# Side-chain substitutions in a minibinder against FlhE

The target is the flagellar protein FlhE from Enterobacterales.

Target sequence: MIRKIIPTLAALLLPYTSQAATPGSWSKESAGGHVSVGRQLMLGQPLHAPESVPRTARATRIQWHISLLTTTLPPNLQIKLCHASACRQLDGLSGKFTPDPSWPANGSYYFIYSVATIGQLRPPLRVVNNGITVNYH

Starting binder sequence: DDNMNEIVEQTFLVIMGAEADEATIKMIIRVLKAYFGQKAKVTFLSSKGGQTSFRVIYRVTKAEALKQ

The two are predicted to dock like this:
Amino acid sequence: MIRKIIPTLAALLLPYTSQAATPGSWSKESAGGHVSVGRQLMLGQPLHAPESVPRTARATRIQWHISLLTTTLPPNLQIKLCHASACRQLDGLSGKFTPDPSWPANGSYYFIYSVATIGQLRPPLRVVNNGITVNYH
Amino acid sequence: DDNMNEIVEQTFLVIMGAEADEATIKMIIRVLKAYFGQKAKVTFLSSKGGQTSFRVIYRVTKAEALKQ
């Protein structure tokens, strides 16, 4: 009686290295709104970070984009991006910045739009879409 | 008592182009108080017809109002 037992070489387990922090990113966007009278504020819908973003993660870069219905910017348009009580005035309809280190990557971000004009806006400010991309550690 | 320390009220209408649930309305009130200052009076007006609106009243000195 012949037994052929071929010993299977045990798979070598590679050591697992724990990485301290993994960079990540998230993006959110929403439909905007319109302003037809100056000295109103238009608040974009809050943009919520996904729940998968760690509470301890810090935003390292923020990119934004805004699409208007018309190609004409109203004069004196002010655009701010805010998180909690901290706001950043934005220059233009798209761009990027390095946020203050205290800005978390989680939670909610929101746009604020205003036009320092008295009376009716011609044309009305119409924001079709606004969004951000947040890079984090 | 026409001095620059006199308190004046300013009123702002705030519009969001969507309807909001109660949790979102509460968050927006917190946001508006952070934006205008904790002493601002923020009142929810309505959330109907694809729009949510608030009134903000804040009191500043006459000197502060003239800086705006």

All structures and binding changes described here are computational predictions, not experimental observations.

## Trial 1: Val14 to Tyr

Changing the binder's Val14 to Tyr gives a large predicted loss. Val14 lies in the binder's first strand, against the target's Leu41, and its neighbors on both sides hydrogen-bond to the target backbone. The variant cannot be placed reliably, so the cause is an inference: a phenol ring may be too bulky for these closely paired strands. The starting design stays.

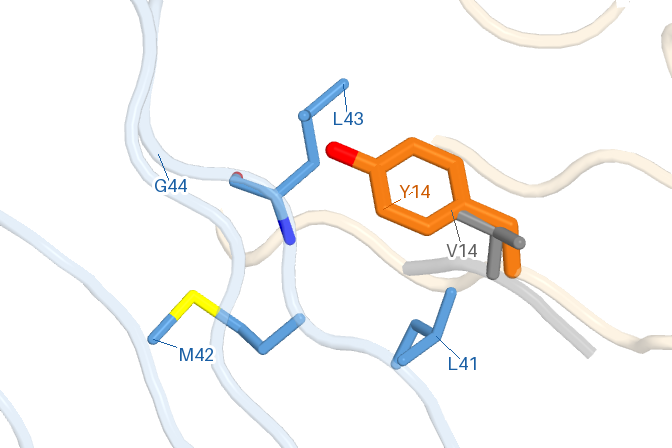
Val14 to Tyr, overlaid on the earlier design's pose, with the old side chain in gray, the new one in orange and the target's Leu41, Met42, Leu43 and Gly44 in blue. Each close-up shows one of several predicted models, with close polar atoms joined by dashes; the text counts only contacts that most of the models share.

## Trial 2: Val31 to His

Val31 to His, in the binder's first helix, comes out about level in the prediction. Valine rests against the target's Tyr110, and histidine does the same. The site seems to have room for a larger, more polar side chain without rewarding it, and valine is retained.

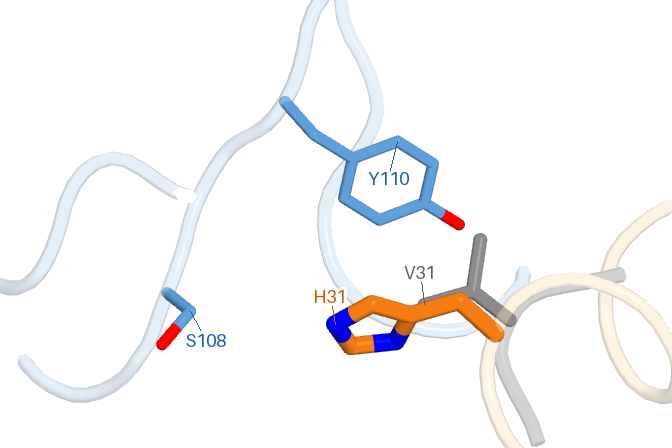
Val31 to His, with the target's Ser108 and Tyr110.

## Trial 3: Leu13 to Asp, Ile15 to Leu, Tyr35 to Trp

Together, Leu13 to Asp, Ile15 to Leu and Tyr35 to Trp are computed to be unfavorable. The binder's Leu13 contacts the target's Gln40 and pairs with the backbone of Leu41, while Ile15 pairs with Leu41 and Leu43. Binder Tyr35, on the helix, hydrogen-bonds to target Lys80 and lies against Lys80, Cys87 and Ile112.

Aspartate is a poor strand former, and tryptophan adds bulk while giving up the hydroxyl. Either could hurt, but the variant's placement is uncertain and no single substitution can be blamed. All three are dropped.

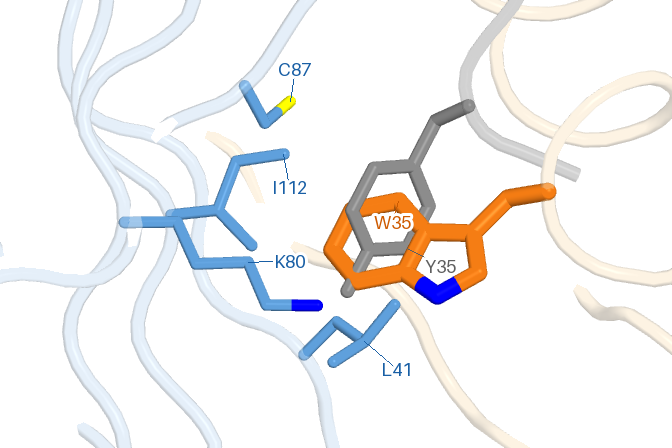
Tyr35 to Trp, with the target's Leu41, Lys80, Cys87 and Ile112.

## Trial 4: Ile28 to Met

With Ile28 to Met, the binder comes out behind in the prediction. Ile28 reaches from the first helix to the target's Leu43, and the methionine variant has no dependable docking arrangement. Both residues are hydrophobic, so shape may be the issue, with a flexible chain replacing a compact, branched one. Isoleucine stays.

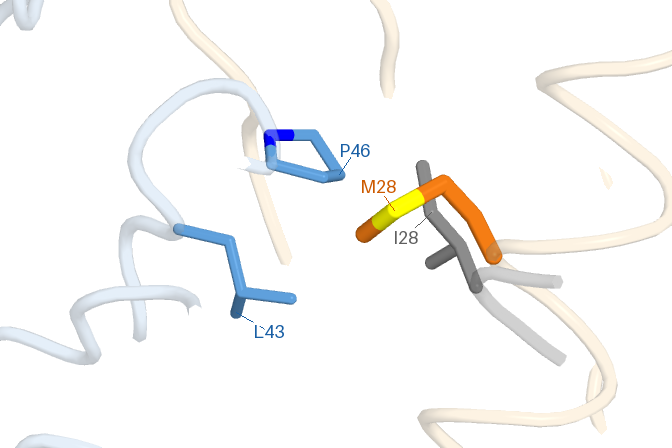
Ile28 to Met, with the target's Leu43 and Pro46.

## Trial 5: Val14 to Leu

Val14 to Leu is inferior by the score, though less so than tyrosine was. The model again cannot settle on a complex, leaving the fate of the contact with target Leu41 unknown. Leucine is only one carbon larger but branches farther from the backbone, which suggests a site particular about size and shape. Valine is kept.

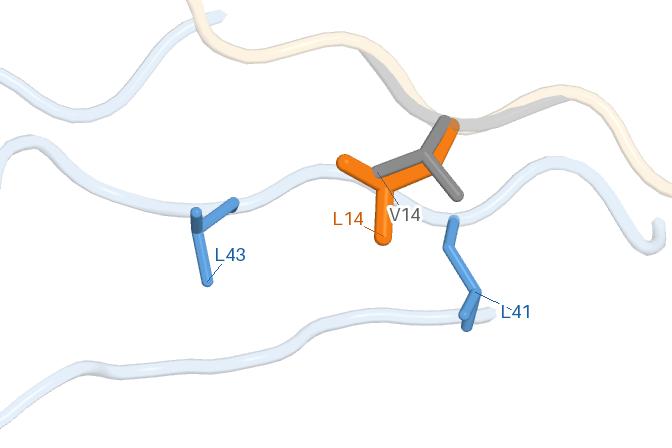
Val14 to Leu, with the target's Leu41 and Leu43.

## Trial 6: Val14 to Phe, Ile15 to Trp, Tyr35 to Ser

The combination of Val14 to Phe, Ile15 to Trp and Tyr35 to Ser falls far behind in the prediction. It puts two large rings in the binder strand that pairs with target Leu41 and Leu43, and removes the ring that lay against target Lys80, Cys87 and Ile112. Crowding in one place and a gap in the other are plausible, but with no trustworthy structure and three changes at once, neither is established. The set is discarded.

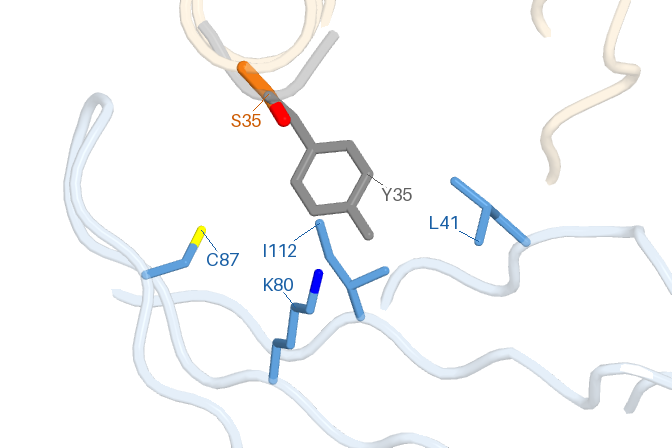
Tyr35 to Ser, overlaid on the earlier design's pose, with the target's Leu41, Lys80, Cys87 and Ile112.

## Trial 7: Phe12 to Tyr, Val14 to Ile, Ala18 to Phe

Phe12 to Tyr, Val14 to Ile and Ala18 to Phe jointly produce a large predicted loss. Beforehand, the binder's Phe12 only grazes target Arg39, Val14 meets Leu41, and Ala18, in the loop after the strand, touches Gln45. How the variant sits is unresolved. Every substitution adds bulk, so we cannot tell whether even the small step from valine to isoleucine is tolerated. None is kept.

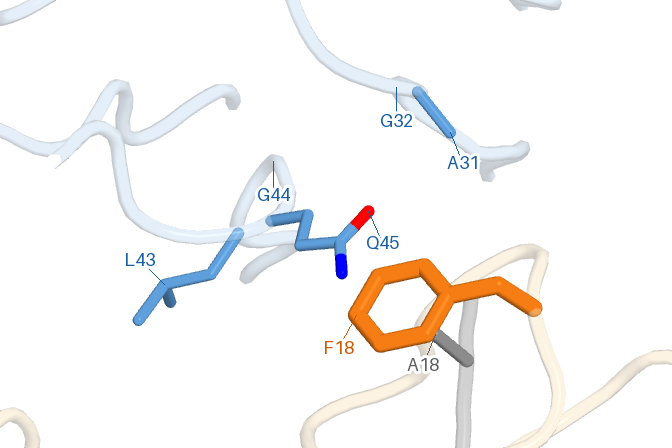
Ala18 to Phe, with the target's Ala31, Gly32, Leu43, Gly44 and Gln45.

## Trial 8: Phe12 to Ile, Val14 to Pro, Phe36 to Tyr

A variant carrying Phe12 to Ile, Val14 to Pro and Phe36 to Tyr is computed to be unfavorable. The binder's Val14 and Phe36 both originally contact target Leu41, and Phe12 lies at the fringe by Arg39. Proline is the natural suspect, since it lacks an amide hydrogen and distorts strands, but it is not tested alone and the modelled complex is too uncertain to confirm this. The starting design remains the best design so far.

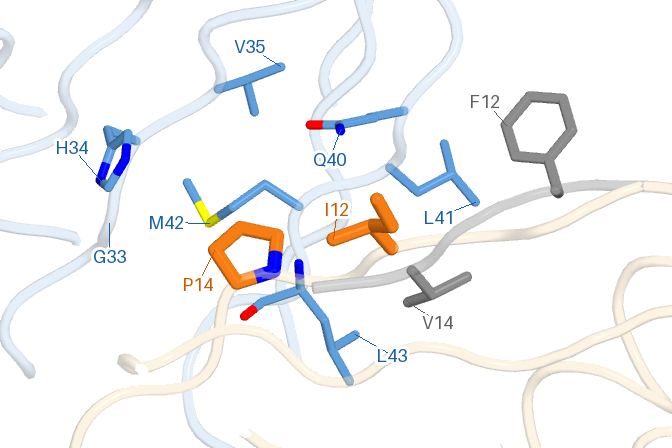
Val14 to Pro and Phe12 to Ile, overlaid on the earlier design's pose, with target residues including Gln40, Leu41, Met42 and Leu43.

## Trial 9: Leu13 to Ile, Gly17 to Ser, Phe36 to Tyr

Leu13 to Ile, Gly17 to Ser and Phe36 to Tyr leave predicted binding essentially unchanged. The binder's Ile13 preserves the contact with target Gln40 and the backbone bond to Leu41, and Tyr36 still meets Leu41. At the end of the strand, Gly17 only brushed target Gly32 and Leu43, whereas serine reaches Gly33 and hydrogen-bonds to the backbone of His34.

Meanwhile, binder Tyr35 loses touch with target Ile112, which may offset the new bond. The set is not adopted.

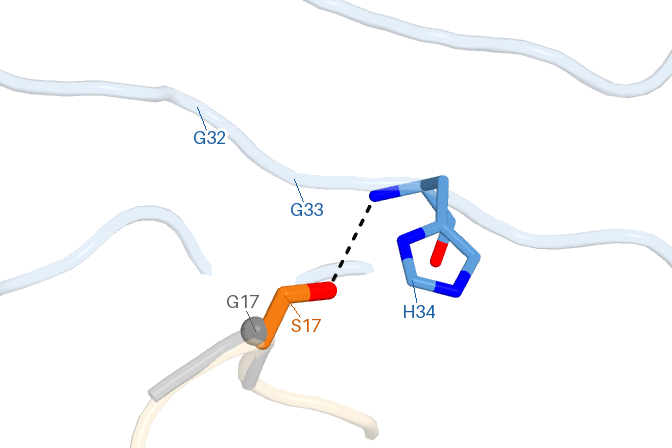
Gly17 to Ser, with the target's Gly32, Gly33 and His34.

## Trial 10: Ala18 to Val

Ala18 to Val is computed to be roughly neutral. This binder loop residue touches the target's Gln45 before and after. The two extra methyl groups find no new partner, and a polar glutamine probably offers them little. Alanine stays for now.

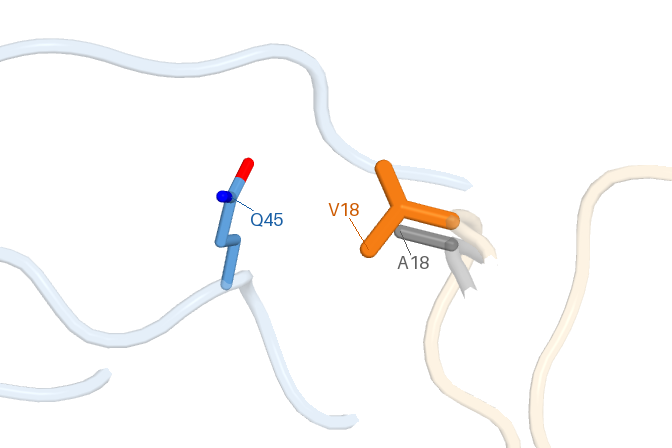
Ala18 to Val, with the target's Gln45.

## Trial 11: Met16 to Thr

For Met16 to Thr, the result is a predicted loss. The binder's methionine extends from the strand across the target's Leu43, Gly44 and Gln45. Threonine suits strands but is short and partly polar, so it probably cannot cover that surface, although the variant gives no reliable geometry to check. Methionine is retained.

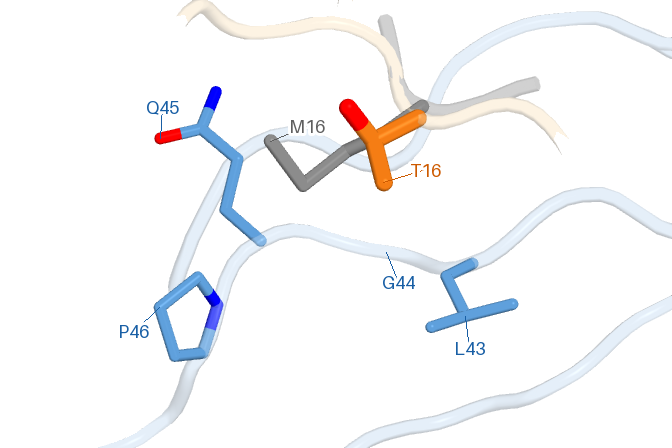
Met16 to Thr, with the target's Leu43, Gly44, Gln45 and Pro46.

## Trial 12: Met16 to Trp, Val31 to Tyr, Phe36 to Tyr

Met16 to Trp, Val31 to Tyr and Phe36 to Tyr together are inferior by the score. The original binder residues contact, respectively, the target's Leu43 to Gln45 stretch, Tyr110 and Leu41. The new contacts cannot be read with confidence. Tyr36 was accommodated in trial 9, which points tentatively to the new rings at 16 or 31. Nothing is carried forward.

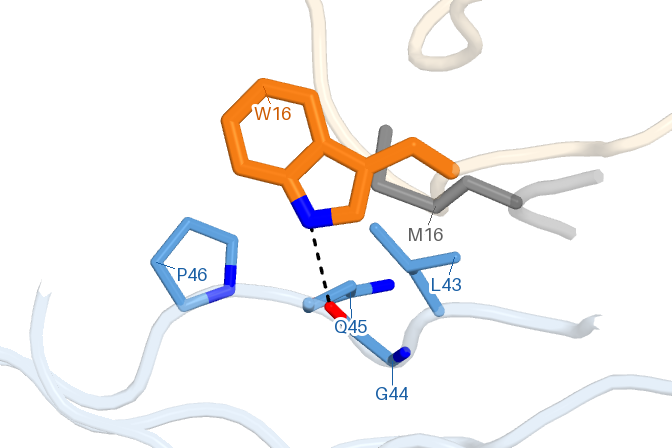
Met16 to Trp, with the target's Leu43, Gly44, Gln45 and Pro46.

## Trial 13: Ile15 to Val, Met16 to Leu, Ala18 to Leu

Ile15 to Val, Met16 to Leu and Ala18 to Leu are computed to be strongly unfavorable as a group. All three binder positions run along the target segment from Leu41 to Gln45, and the variant finds no convincing position there. The old contacts do not explain so large an effect from fairly mild changes, though leucine may lack methionine's reach at 16. The set is rejected.

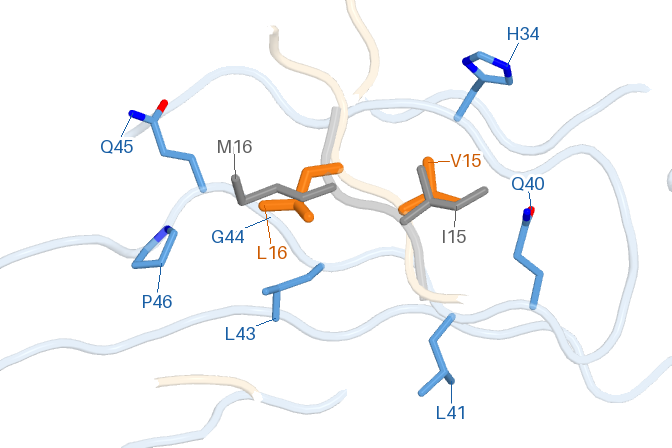
Ile15 to Val and Met16 to Leu, with target residues including Leu41, Leu43, Gly44 and Gln45.

## Trial 14: Gly17 to Asn, Val31 to Asn, Phe36 to Leu

With Gly17 to Asn, Val31 to Asn and Phe36 to Leu, the prediction is about a tie. The binder's Asn17 goes beyond glycine's glancing contacts to meet target Gly33 and His34, bonding to the His34 backbone. Binder Asn31 keeps target Tyr110 and adds Ala84, and Val14 picks up Leu43.

Leu36, however, hardly reaches target Leu41, which phenylalanine contacted well. Gains and losses may be cancelling, and the starting design stands.

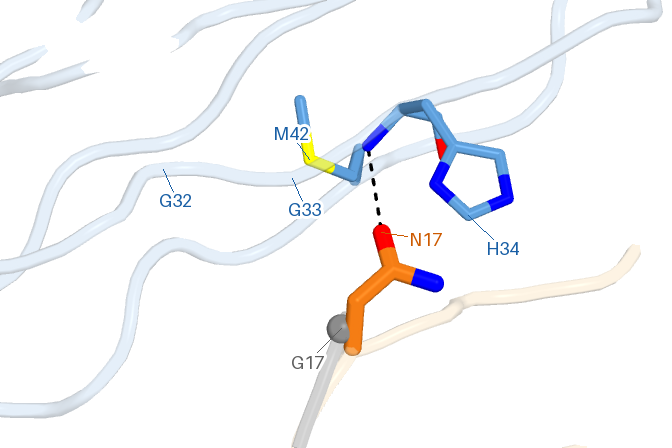
Gly17 to Asn, with the target's Gly32, Gly33, His34 and Met42.

## Trial 15: Phe12 to Lys, Ala18 to Gly, Met27 to Glu

Phe12 to Lys, Ala18 to Gly and Met27 to Glu jointly produce a large predicted gain. Where phenylalanine only skimmed target Arg39, the binder's Lys12 hydrogen-bonds to that residue's backbone and lies against Leu41. Lysine suits both roles, having a polar tip on a hydrocarbon stem. On the helix, Glu27 keeps methionine's contacts with target Pro46 and His48 and adds a hydrogen bond to His48.

Gly18 nearly loses contact with target Gln45, but binder Gly17 now bonds to Gln45 through its backbone, perhaps because the loop is freer to turn. Binder Ala34 also gains target Ala84. The credit cannot be divided, and all three substitutions enter the new best design so far.

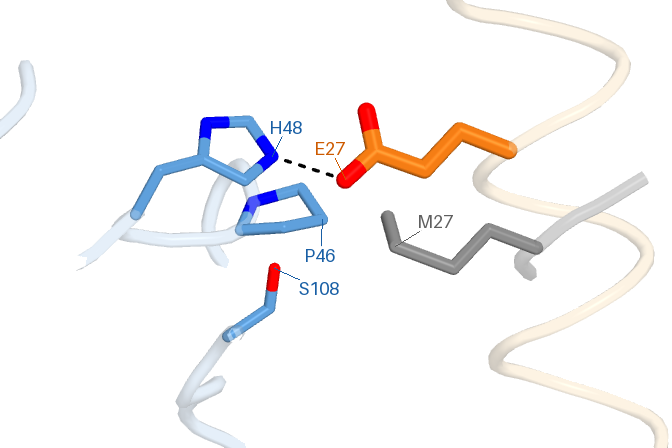
Met27 to Glu, with the target's Pro46, His48 and Ser108.

## Trial 16: Gly17 to Asn

Added to that design, Gly17 to Asn comes out ahead in the prediction. The binder's asparagine keeps the backbone bond to target Gln45, contacts Gly33, and hydrogen-bonds to both the backbone and the side chain of His34. Its amide can donate and accept, which suits these polar partners.

Binder Val14 gains target Leu43, while Glu27 leaves Pro46 and His48 to touch and hydrogen-bond to Tyr110, so some benefit may come from this resettling. The tie in trial 14 could reflect the accompanying substitutions or the different background. Asn17 is kept.

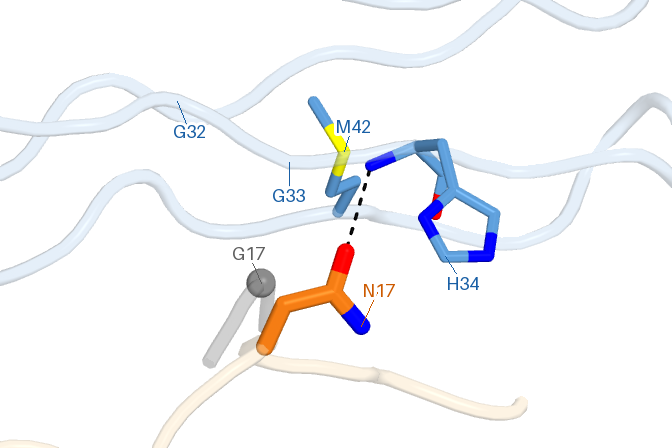
Gly17 to Asn, with the target's Gly32, Gly33, His34 and Met42.

## The resulting design

The best design overall carries Phe12 to Lys, Gly17 to Asn, Ala18 to Gly and Met27 to Glu. It comes out far ahead of the start in the prediction, with a confidently modelled interface.

Final binder sequence: DDNMNEIVEQTKLVIMNGEADEATIKEIIRVLKAYFGQKAKVTFLSSKGGQTSFRVIYRVTKAEALKQ

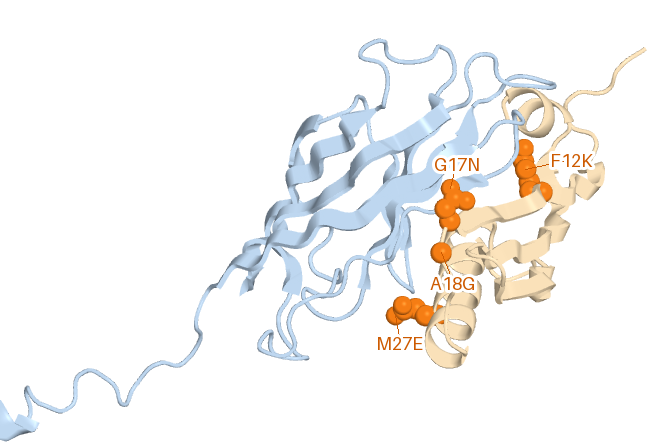
The whole final complex, with the target in pale blue, the binder in pale orange and the side chains that differ from the start as orange spheres.

## What FlhE wants from a binder

The predictions favor a binder strand paired, through residues 13 and 15, with the backbone of target Leu41 and Leu43. Around those leucines they favor fitted hydrophobic side chains: a small, branched Val14, a long Met16 and a compact Ile28. Aromatic residues at binder positions 35 and 36 complete the patch, both meeting target Leu41, with Tyr35 also covering Lys80, Cys87 and Ile112. The case for these two rests on contacts and combined substitutions.

At the edges, the predictions favor hydrogen-bonding side chains. Binder Asn17 against target His34 is the one gain shown in isolation. Lys12, bonding to the target's Arg39 backbone despite the like charge nearby, and Glu27, beside target His48 or Tyr110, are supported only as a set with Gly18.

Histidine at binder position 31 and valine at 18 make little predicted difference. The changes to avoid are enlarging Val14, shortening Met16 to threonine and exchanging Ile28 for methionine, along with, more tentatively, crowding the paired strand with large rings or interrupting it with proline.